# Minibinder replacements against a TNase-like protein

The target is a TNase-like domain-containing protein from Gammaproteobacteria.

Target sequence: MKKLLLIPLLFLSAHTQADYYAKVTYVYDGDTISVTKPNNAKYRVRLVNIDAPEVSHKEKAAPAQPYSAQAKQYLMSMVMNQNVLIKEHGTDNYGRFLGEVYLNKLNVNKAMVASGYAWAYRYKLADQEYLQLENNARTKKIGLWKSPNPINPYEWRKNY

Starting binder sequence: EKKEDDDEEEEEEEEEEFFKDASKFRKMLQKVQEKIVKRMKKGGFSEDTIDIFVLYFHVAVNDFFMELYKKNGKKNKKKLFKKINKELEKLLK

Co-folded model of the target and the binder:
């Protein structure tokens, strides 16, 4: 009985933070945005299940990955200054909220993969449609798949 | 060095403001998509089929928009949004 009472309290708290609407106020790269809620609270949101080409890091002398600017621009073209629904999937080790971003029925995370501006991120991937969308983009040589030798952002990060 | 960093930062700020100004285009695109989805539901299409349509509809329109964006200079980008919005208004009527 005590465990059941504690479970409802924890469950209620999680439900109040699961999904929310916010305005996209900044786009860092092809898979990371900043959103502002109506109460002016700001969150950094990582688009879950995808991995976009890396932007440059001057402090590490790490050059930008090919297509990183285009991936950022593509995400900006869809979401900048728009009110979006964030479906939260937890947090990462850097304090970013992991989420799927929606504009009405549009899943923006999937749009980034379908357009060829992000990879599906295979680690602990439950929604297999992301892989199907990536495979389609690869086959049609869309976006970054026009490159004859595309490099996974995970591998890119290891070299820089 | 610092001059190059200042120019790069200024270009990024102008890009961000430009995409913020494109909000009318995005709102009208959503209205067009909503009309199509409404007709698909009336036609008996499944939610899975509608979701895939919405996905590729936005990808196709956005690819076209980005191609026009890349081909036009900054001044012409504002004229581009006006032209696209005018054509979208015709489709919504």
């Amino acid at each position: 009985m005590k465990k059941l009472l504690l479970i409802p309290l924890l469950f209620l708290s999680a439900h109040t933070q699961a999904d929310y609407y916010a305005k996209v106020t900044y786009v860092y790269d092809g898979d990371t945005i900043s959103v502002t809620k109506p109460n002016n609270a700001k969150y950094r949101v990582r688009l879950v299940n995808i991995d976009a080409p890396e932007v440059s890091h001057k402090e590490k002398a790490a050059p930008a990955q090919p297509y990183s600017a285009q991936a950022k621009q593509y995400l900006m073209s869809m979401v900048m200054n728009q009110n979006v629904l964030i479906k939260e999937h937890g947090t990462d080790n850097y304090g970013r909220f992991l989420g799927e971003v929606y504009l009405n029925k549009l899943n923006v995370n999937k749009a980034m993969v379908a357009s060829g501006y992000a990879w599906a991120y295979r680690y602990k991937l439950a929604d297999q449609e992301y892989l199907q969308l990536e495979n389609n983009a690869r086959t049609k040589k869309i976006g970054l798949w026009k490159s004859p030798n595309p490099i996974n952002p995970y591998e890119w990060r290891k070299n820089y | 060095e610092k001059k190059e960093d200042d120019d790069e930062e200024e270009e990024e700020e102008e890009e961000e403001e430009f995409f913020k100004d494109a909000s009318k285009f995005r709102k009208m695109l959503q209205k067009v998509q909503e009309k199509i989805v409404k007709r698909m539901k009336k036609g008996g299409f499944s939610e899975d089929t509608i979701d895939i349509f919405v996905l590729y509809f936005h990808v196709a329109v956005n690819d076209f928009f980005m191609e026009l964006y890349k081909k036009n200079g900054k001044k012409n980008k504002k004229k581009l949004f006006k032209k696209i919005n005018k054509e979208l208004e015709k489709l919504l009527k």

All structures and effects on binding here are computed predictions, not measurements.

## Glu15Trp/Val59Leu

Binder Glu15, in helix 1, hydrogen-bonds to target Gln73. Val59, in helix 2, meets target Tyr74, Ala111 and Ser115. What would you expect Glu15Trp/Val59Leu to do to binding?

Prediction: Probably weaken it. Trp15 spreads over target Gln73, Met76 and Ser77 without the hydrogen bond, while Leu59 adds Ala114 but loses a backbone hydrogen bond to Tyr74. The extra bulk may not repay those polar losses.

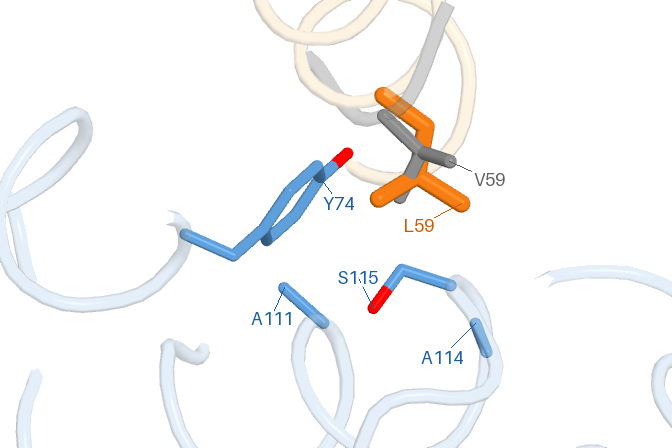
Val59Leu beside target Tyr74, Ala111, Ala114 and Ser115, with the old side chain gray, the new one orange and target residues blue. Here and below, any dashes link polar atoms that lie close in one sampled model; the description keeps to bonds found in a majority of the models.

## Glu12Asp/Lys20Glu

In binder helix 1, Glu12 grazes target Lys72, and Lys20 lies against target Met80 and Asn81. How does Glu12Asp/Lys20Glu change binding?

Prediction: It erodes binding. Neither new residue holds a contact, and binder Glu15 lets go of target Gln73. The shorter side chains may lack the necessary reach.

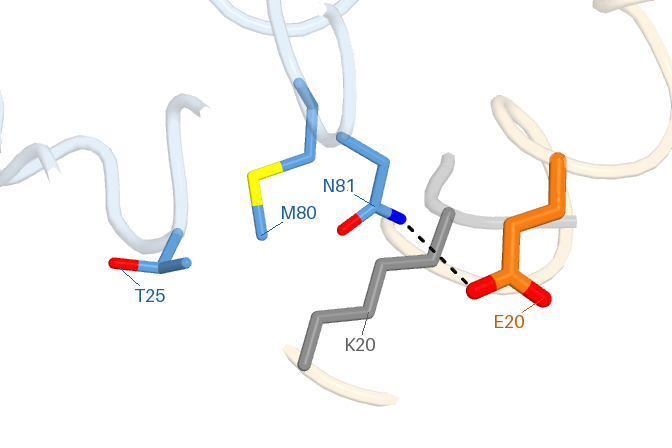
Lys20Glu with target Thr25, Met80 and Asn81.

## Lys20Tyr/Asn62Val/Asp63Phe

Binder Lys20 touches target Met80 and Asn81. In helix 2, Asn62 and Asp63 hydrogen-bond to target Ser77 and Tyr74, respectively. Does Lys20Tyr/Asn62Val/Asp63Phe make the binder stick better?

Prediction: No, it makes binding much worse. The binder repositions, with Tyr20 out of contact, Val62 against target Tyr74 and Phe63 against target Ile142. Neither valine nor phenylalanine has a side chain that can form the old hydrogen bonds, a plausible cost.

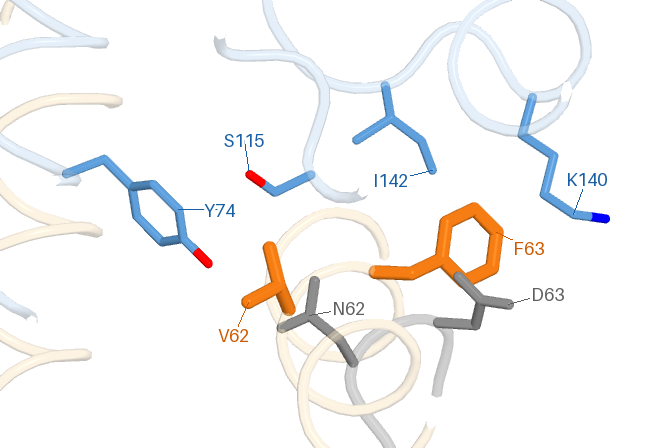
Asn62Val/Asp63Phe with target Tyr74, Ser115, Lys140 and Ile142, the old binder overlaid on the new pose.

## His58Met/Val59Trp

Binder His58 rests on Leu106 in a target loop, while Val59 faces the target's helical Ala111 and Ser115. Is the His58Met/Val59Trp mutant a stronger binder than the parent sequence?

Prediction: No, far weaker. No reliable bound arrangement emerges, so there are no new contacts to interpret. Tryptophan may overfill the space valine occupies, although losing the histidine could matter as much.

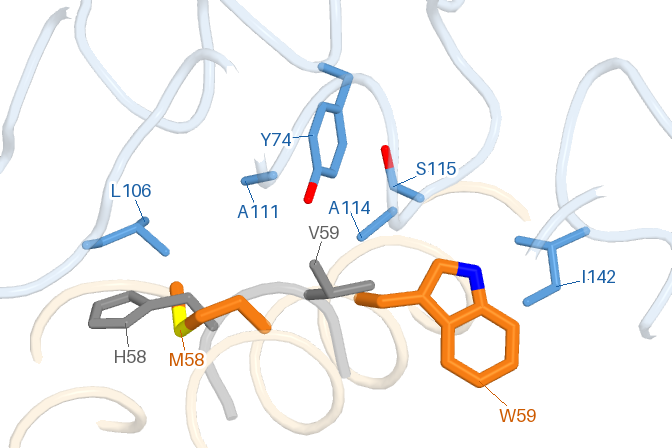
His58Met/Val59Trp with target Tyr74, Leu106, Ala111, Ala114, Ser115 and Ile142.

## Arg26Tyr/His58Leu

From binder helix 1, Arg26 hydrogen-bonds to the backbone of target Met76, Ser77 and Met80. His58 touches target Leu106. What should Arg26Tyr/His58Leu do to binding strength?

Prediction: Probably weaken it greatly. The binder moves, Tyr26 merely leans on target Ser77, and Leu58 meets target Met78 and Leu106. Arginine can donate hydrogen bonds to several backbone carbonyls, and hydrophobic contact may be a poor substitute.

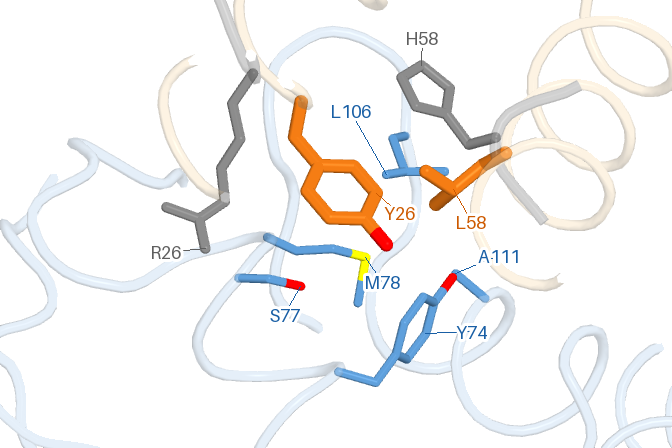
Arg26Tyr/His58Leu with target Tyr74, Ser77, Met78, Leu106 and Ala111, the old binder overlaid on the new pose.

## Ala22Asn/Val61Met

Neither Ala22 in binder helix 1 nor Val61 in helix 2 has a lasting target contact. How does Ala22Asn/Val61Met affect binding?

Prediction: It boosts binding, and this mutant becomes the parent sequence. Asn22 hydrogen-bonds to the backbone of target Ser77, while Met61 stays off the target and binder Arg26 gives up some contacts. The new amide offers a likely explanation, but an indirect contribution from Met61 cannot be excluded.

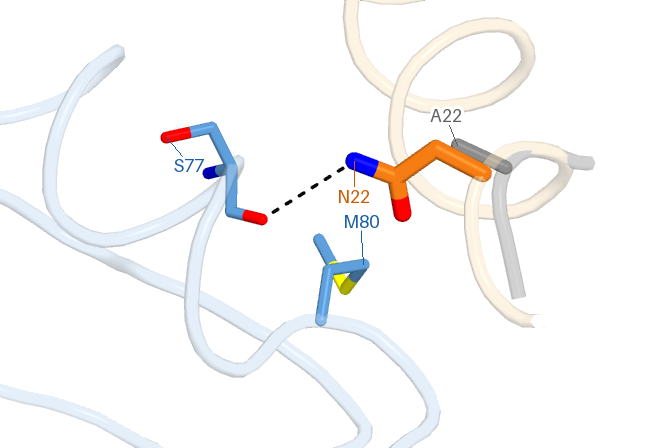
Ala22Asn with target Ser77 and Met80.

## Glu15Tyr/Arg26Asn

Binder Glu15 hydrogen-bonds to target Gln73, and Arg26 now lies against target Gln82. Does Glu15Tyr/Arg26Asn help the binder hold on?

Prediction: No, it makes binding much worse. Tyr15 touches target Gln73 without hydrogen bonding. Asn26 bonds to target Ser77, but the binder sits differently and Tyr56 leaves target Ala114. A new local bond may not make up for disturbing the wider fit.

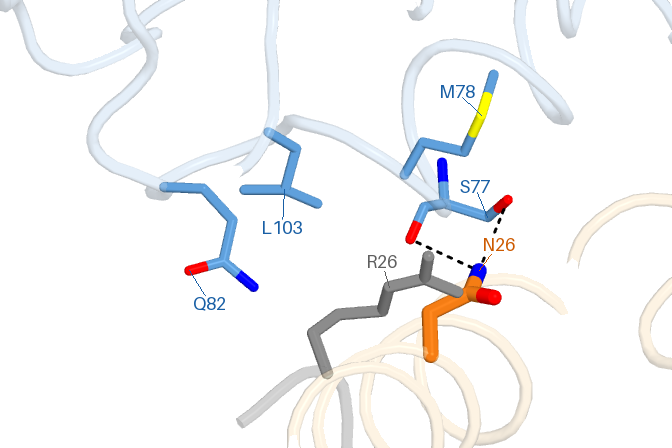
Arg26Asn with target Ser77, Met78, Gln82 and Leu103.

## Gln33Glu/Asn62Thr

Gln33, in binder helix 1, has no regular partner. Asn62 hydrogen-bonds to target Ser77 and the Tyr74 backbone, and touches Met78. Does Gln33Glu/Asn62Thr bind more strongly than the parent sequence?

Prediction: Yes, more strongly, and both replacements carry forward. Glu33 hydrogen-bonds to the backbone of target Lys105. Thr62 stays against target Tyr74 and Met78 without the old hydrogen bonds, so these appear dispensable. The gain could come from the new loop contact, threonine's compact shape or both.

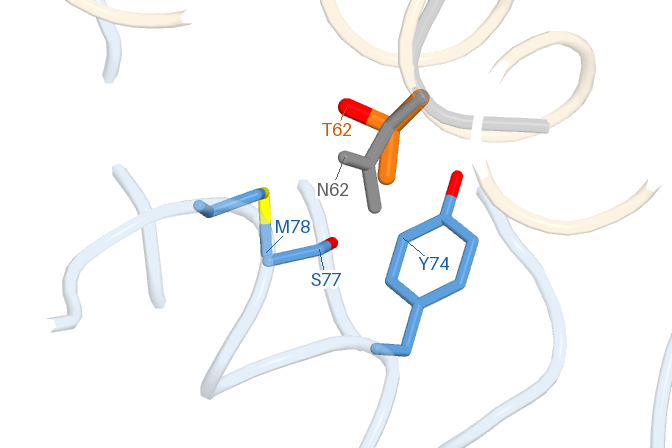
Asn62Thr with target Tyr74, Ser77 and Met78.

## His58Tyr/Asp63Thr/Asn85Glu

Binder His58 meets target Leu106, Asp63 hydrogen-bonds to target Tyr74, and Asn85 in helix 3 is off the interface. What would you expect from His58Tyr/Asp63Thr/Asn85Glu?

Prediction: Probably much weaker binding. The binder settles into a different position, where Tyr58 still touches target Leu106 but neither Thr63 nor Glu85 engages the target. The altered ring or the lost Tyr74 bond could be responsible.

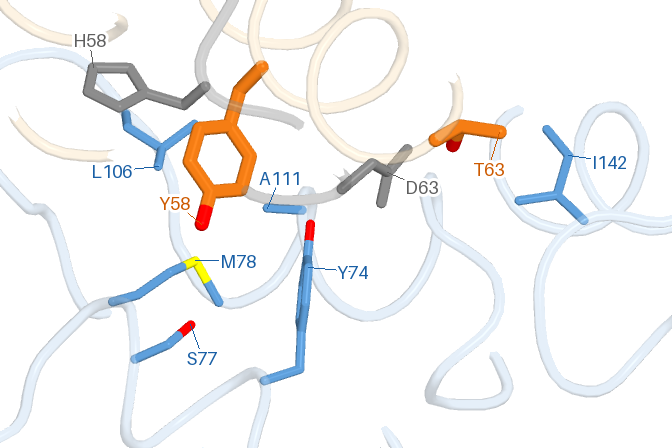
His58Tyr/Asp63Thr with target Tyr74, Ser77, Met78, Leu106, Ala111 and Ile142.

## His58Tyr/Asp63Thr

Binder His58 and Asp63 again start against target Leu106 and Tyr74. How does His58Tyr/Asp63Thr change binding when Asn85 is left alone?

Prediction: It erodes binding severely. Tyr58 keeps target Leu106, and Thr63 again has no stable partner. Asn85Glu is therefore not needed for the decline, though the other two replacements remain unseparated.

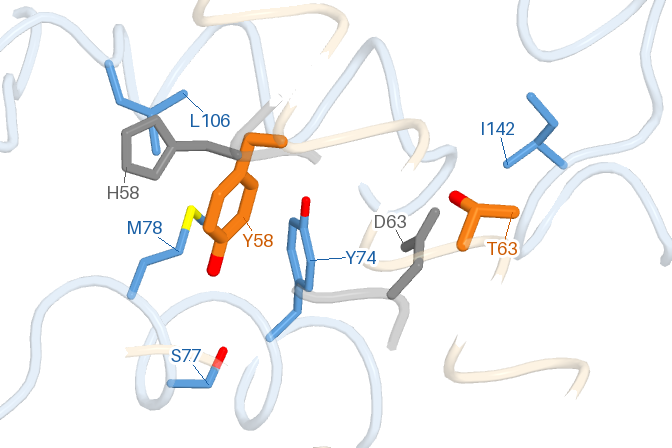
His58Tyr/Asp63Thr with target Tyr74, Ser77, Met78, Leu106 and Ile142.

## Asp63Thr/Met66Leu/Leu80Met

In binder helix 2, Asp63 bonds to target Tyr74, and Met66 covers target Gln73 and Tyr74. Binder Leu80, in helix 3, makes no regular contact. Does Asp63Thr/Met66Leu/Leu80Met give a better grip?

Prediction: Yes, it improves binding, and this mutant becomes the parent sequence. Thr63 now hydrogen-bonds to target Tyr74, so a neutral hydroxyl can serve here. Leu66 additionally reaches target Ser77, while the binder's Met80 stays off the interface.

Binder Asn22 also bonds to Ser77, and Glu15 releases target Gln73. A closer fit around Ser77 may explain the gain, though no single replacement can be credited. Threonine's acceptability here casts suspicion on His58Tyr in the preceding two mutants.

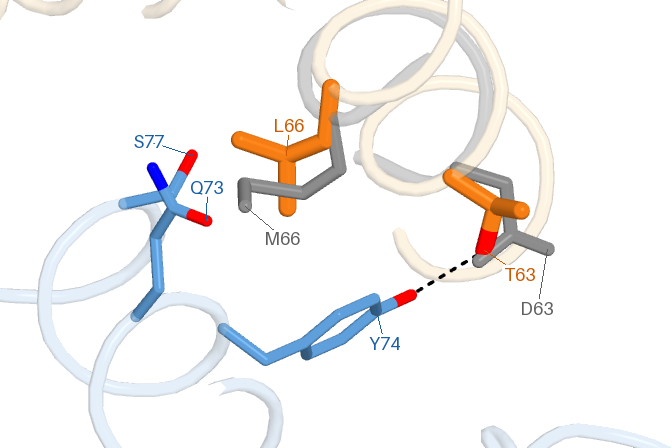
Asp63Thr/Met66Leu with target Gln73, Tyr74 and Ser77.

## Arg26Asn/His58Tyr

Binder Arg26 now bonds to the backbone and side chain of target Ser77 and touches Met78. His58 rests on target Leu106. Is Arg26Asn/His58Tyr a stronger binder than the parent sequence?

Prediction: No, far weaker. Asn26 retains only the bond to the Ser77 backbone, and Tyr58 stays on Leu106. Binder Asn22 loses its bond to Ser77's side chain, and Val59 leaves target Ala114, suggesting a looser fit for both helices.

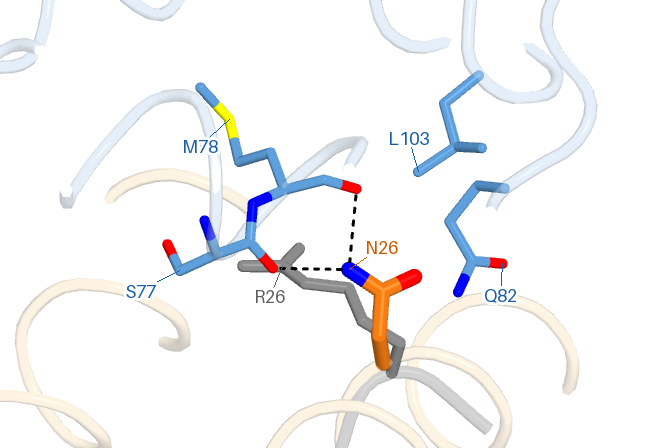
Arg26Asn with target Ser77, Met78, Gln82 and Leu103.

## Glu15Tyr/His58Tyr

Binder Glu15 now only brushes target Met76, while His58 contacts target Leu106. What is Glu15Tyr/His58Tyr likely to do to binding?

Prediction: Probably weaken it greatly. Tyr15 skims target Met76 and Met80, Tyr58 keeps Leu106, and binder Val59 again loses target Ala114. These small contact changes do not explain so large a drop.

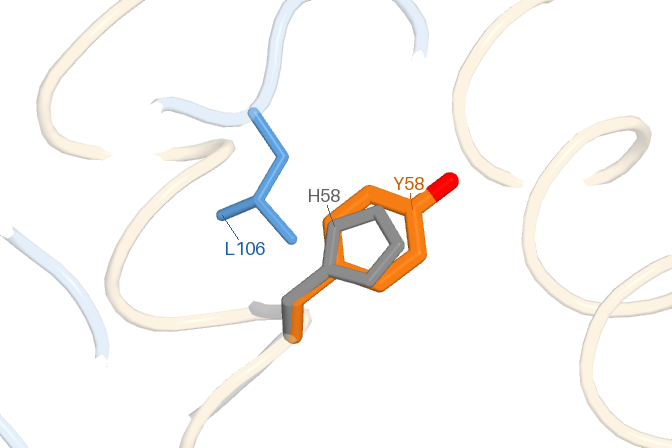
His58Tyr with target Leu106.

## Glu1Met/Phe19Leu

Glu1, at the binder's N-terminus, has no target partner. Phe19 in helix 1 lies across target Met76 and Met80. How does Glu1Met/Phe19Leu alter binding?

Prediction: It erodes binding. Met1 remains unengaged, and Leu19 keeps target Met80 but loses Met76. Aromatic rings pair well with methionine, and the smaller leucine may be unable to span both.

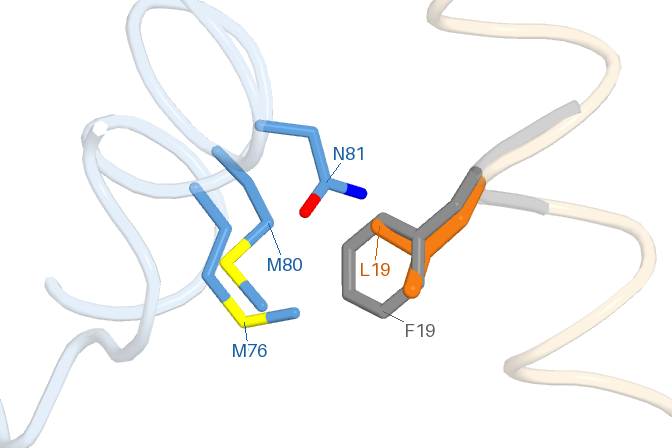
Phe19Leu with target Met76, Met80 and Asn81.

## Glu1Met/Glu15Tyr

Binder Glu1 is off the interface, and Glu15 makes only glancing contact with target Met76. Does Glu1Met/Glu15Tyr make the binder stick better?

Prediction: No, it makes binding worse. Met1 finds no partner, although Tyr15 settles against target Met76 and binder Phe18 gains target Ser77. The contacts do not account for the loss. It is milder than with Glu15Tyr/His58Tyr, which again points toward position 58.

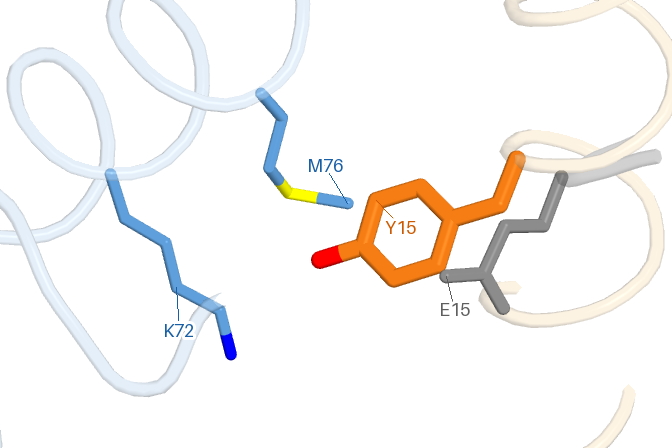
Glu15Tyr with target Lys72 and Met76.

## His58Tyr/Asn76Asp

Binder His58 touches target Leu106, whereas Asn76, in a binder loop, has no consistent target contact. Does His58Tyr/Asn76Asp bind more strongly than the parent sequence?

Prediction: No, far more weakly. Tyr58 stays on target Leu106 and Asp76 remains unengaged, but the binder moves and Asn22 loses target Ser77. Tyr58 is the likelier cause. Since methionine and leucine also appear in poor mutants, histidine's particular shape and polarity may matter more than size alone.

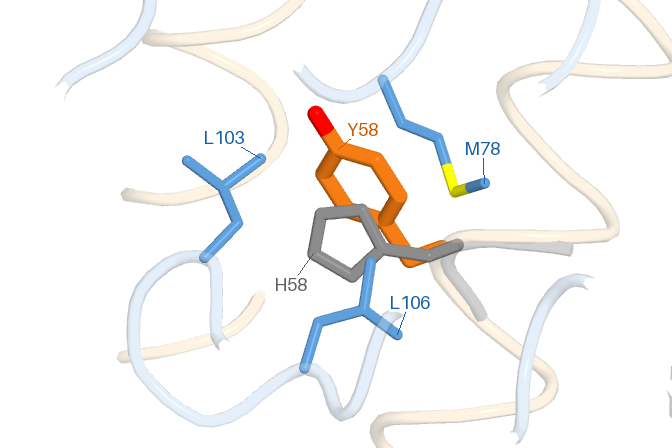
His58Tyr with target Met78, Leu103 and Leu106.

## Arg26Asn/Tyr56Phe/His58Tyr

Binder Arg26 bonds to target Ser77, and His58 meets target Leu106. In helix 2, Tyr56 lies on target Ala114 and Leu133 and hydrogen-bonds to Asn136. What would you expect Arg26Asn/Tyr56Phe/His58Tyr to do?

Prediction: Probably weaken binding greatly. The binder is displaced, though Asn26 still bonds to target Ser77 and Tyr58 touches Leu106. Phe56, lacking a hydroxyl, loses the Asn136 bond and keeps only Leu133. Its share is unclear, because Arg26Asn/His58Tyr already fares badly without it.

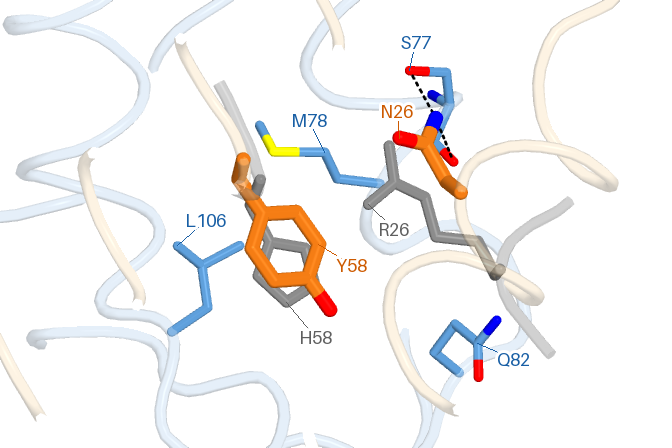
Arg26Asn/His58Tyr with target Ser77, Met78, Gln82 and Leu106.

## What does this target want from a binder?

The best design carries Ala22Asn/Gln33Glu/Val61Met/Asn62Thr/Asp63Thr/Met66Leu/Leu80Met. It is predicted to bind far better than the starting design, with a confidently modelled interface.

Final binder sequence: EKKEDDDEEEEEEEEEEFFKDNSKFRKMLQKVEEKIVKRMKKGGFSEDTIDIFVLYFHVAMTTFFLELYKKNGKKNKKKMFKKINKELEKLLK

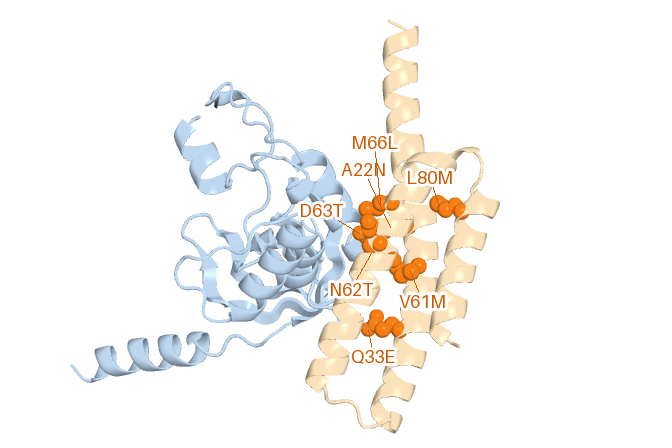
The whole final complex, with the target pale blue, the binder pale orange and side chains that differ from the start as orange spheres.

In binder helix 1, the predictions favor aromatic Phe19 across target Met76 and Met80, with Asn22 and Arg26 supplying hydrogen bonds to target Ser77.

In helix 2, they favor His58 against target Leu106 and compact Val59 against target Ala111, Ala114 and Ser115. Around target Tyr74, they favor small Thr62, a hydrogen-bonding side chain such as Thr63, and hydrophobic Leu66. Binder Tyr56 combines a ring against target Ala114 and Leu133 with a hydroxyl for Asn136.

Other contacts appear in both the starting and final models but are never tested by replacement. Acidic binder Glu47 and Asp51 form salt bridges with target Lys105, while hydrophobic Val37, Ile50 and Val54 flank it. Binder Leu55 lies against target Lys110, Ala111, Ala114 and Leu133.

The predictions argue most consistently against replacing binder His58 or Arg26. They also disfavor larger side chains at 59, aromatics at 15 or 63, and a smaller side chain at 19. Every mutant combines replacements, so each of these preferences remains an inference.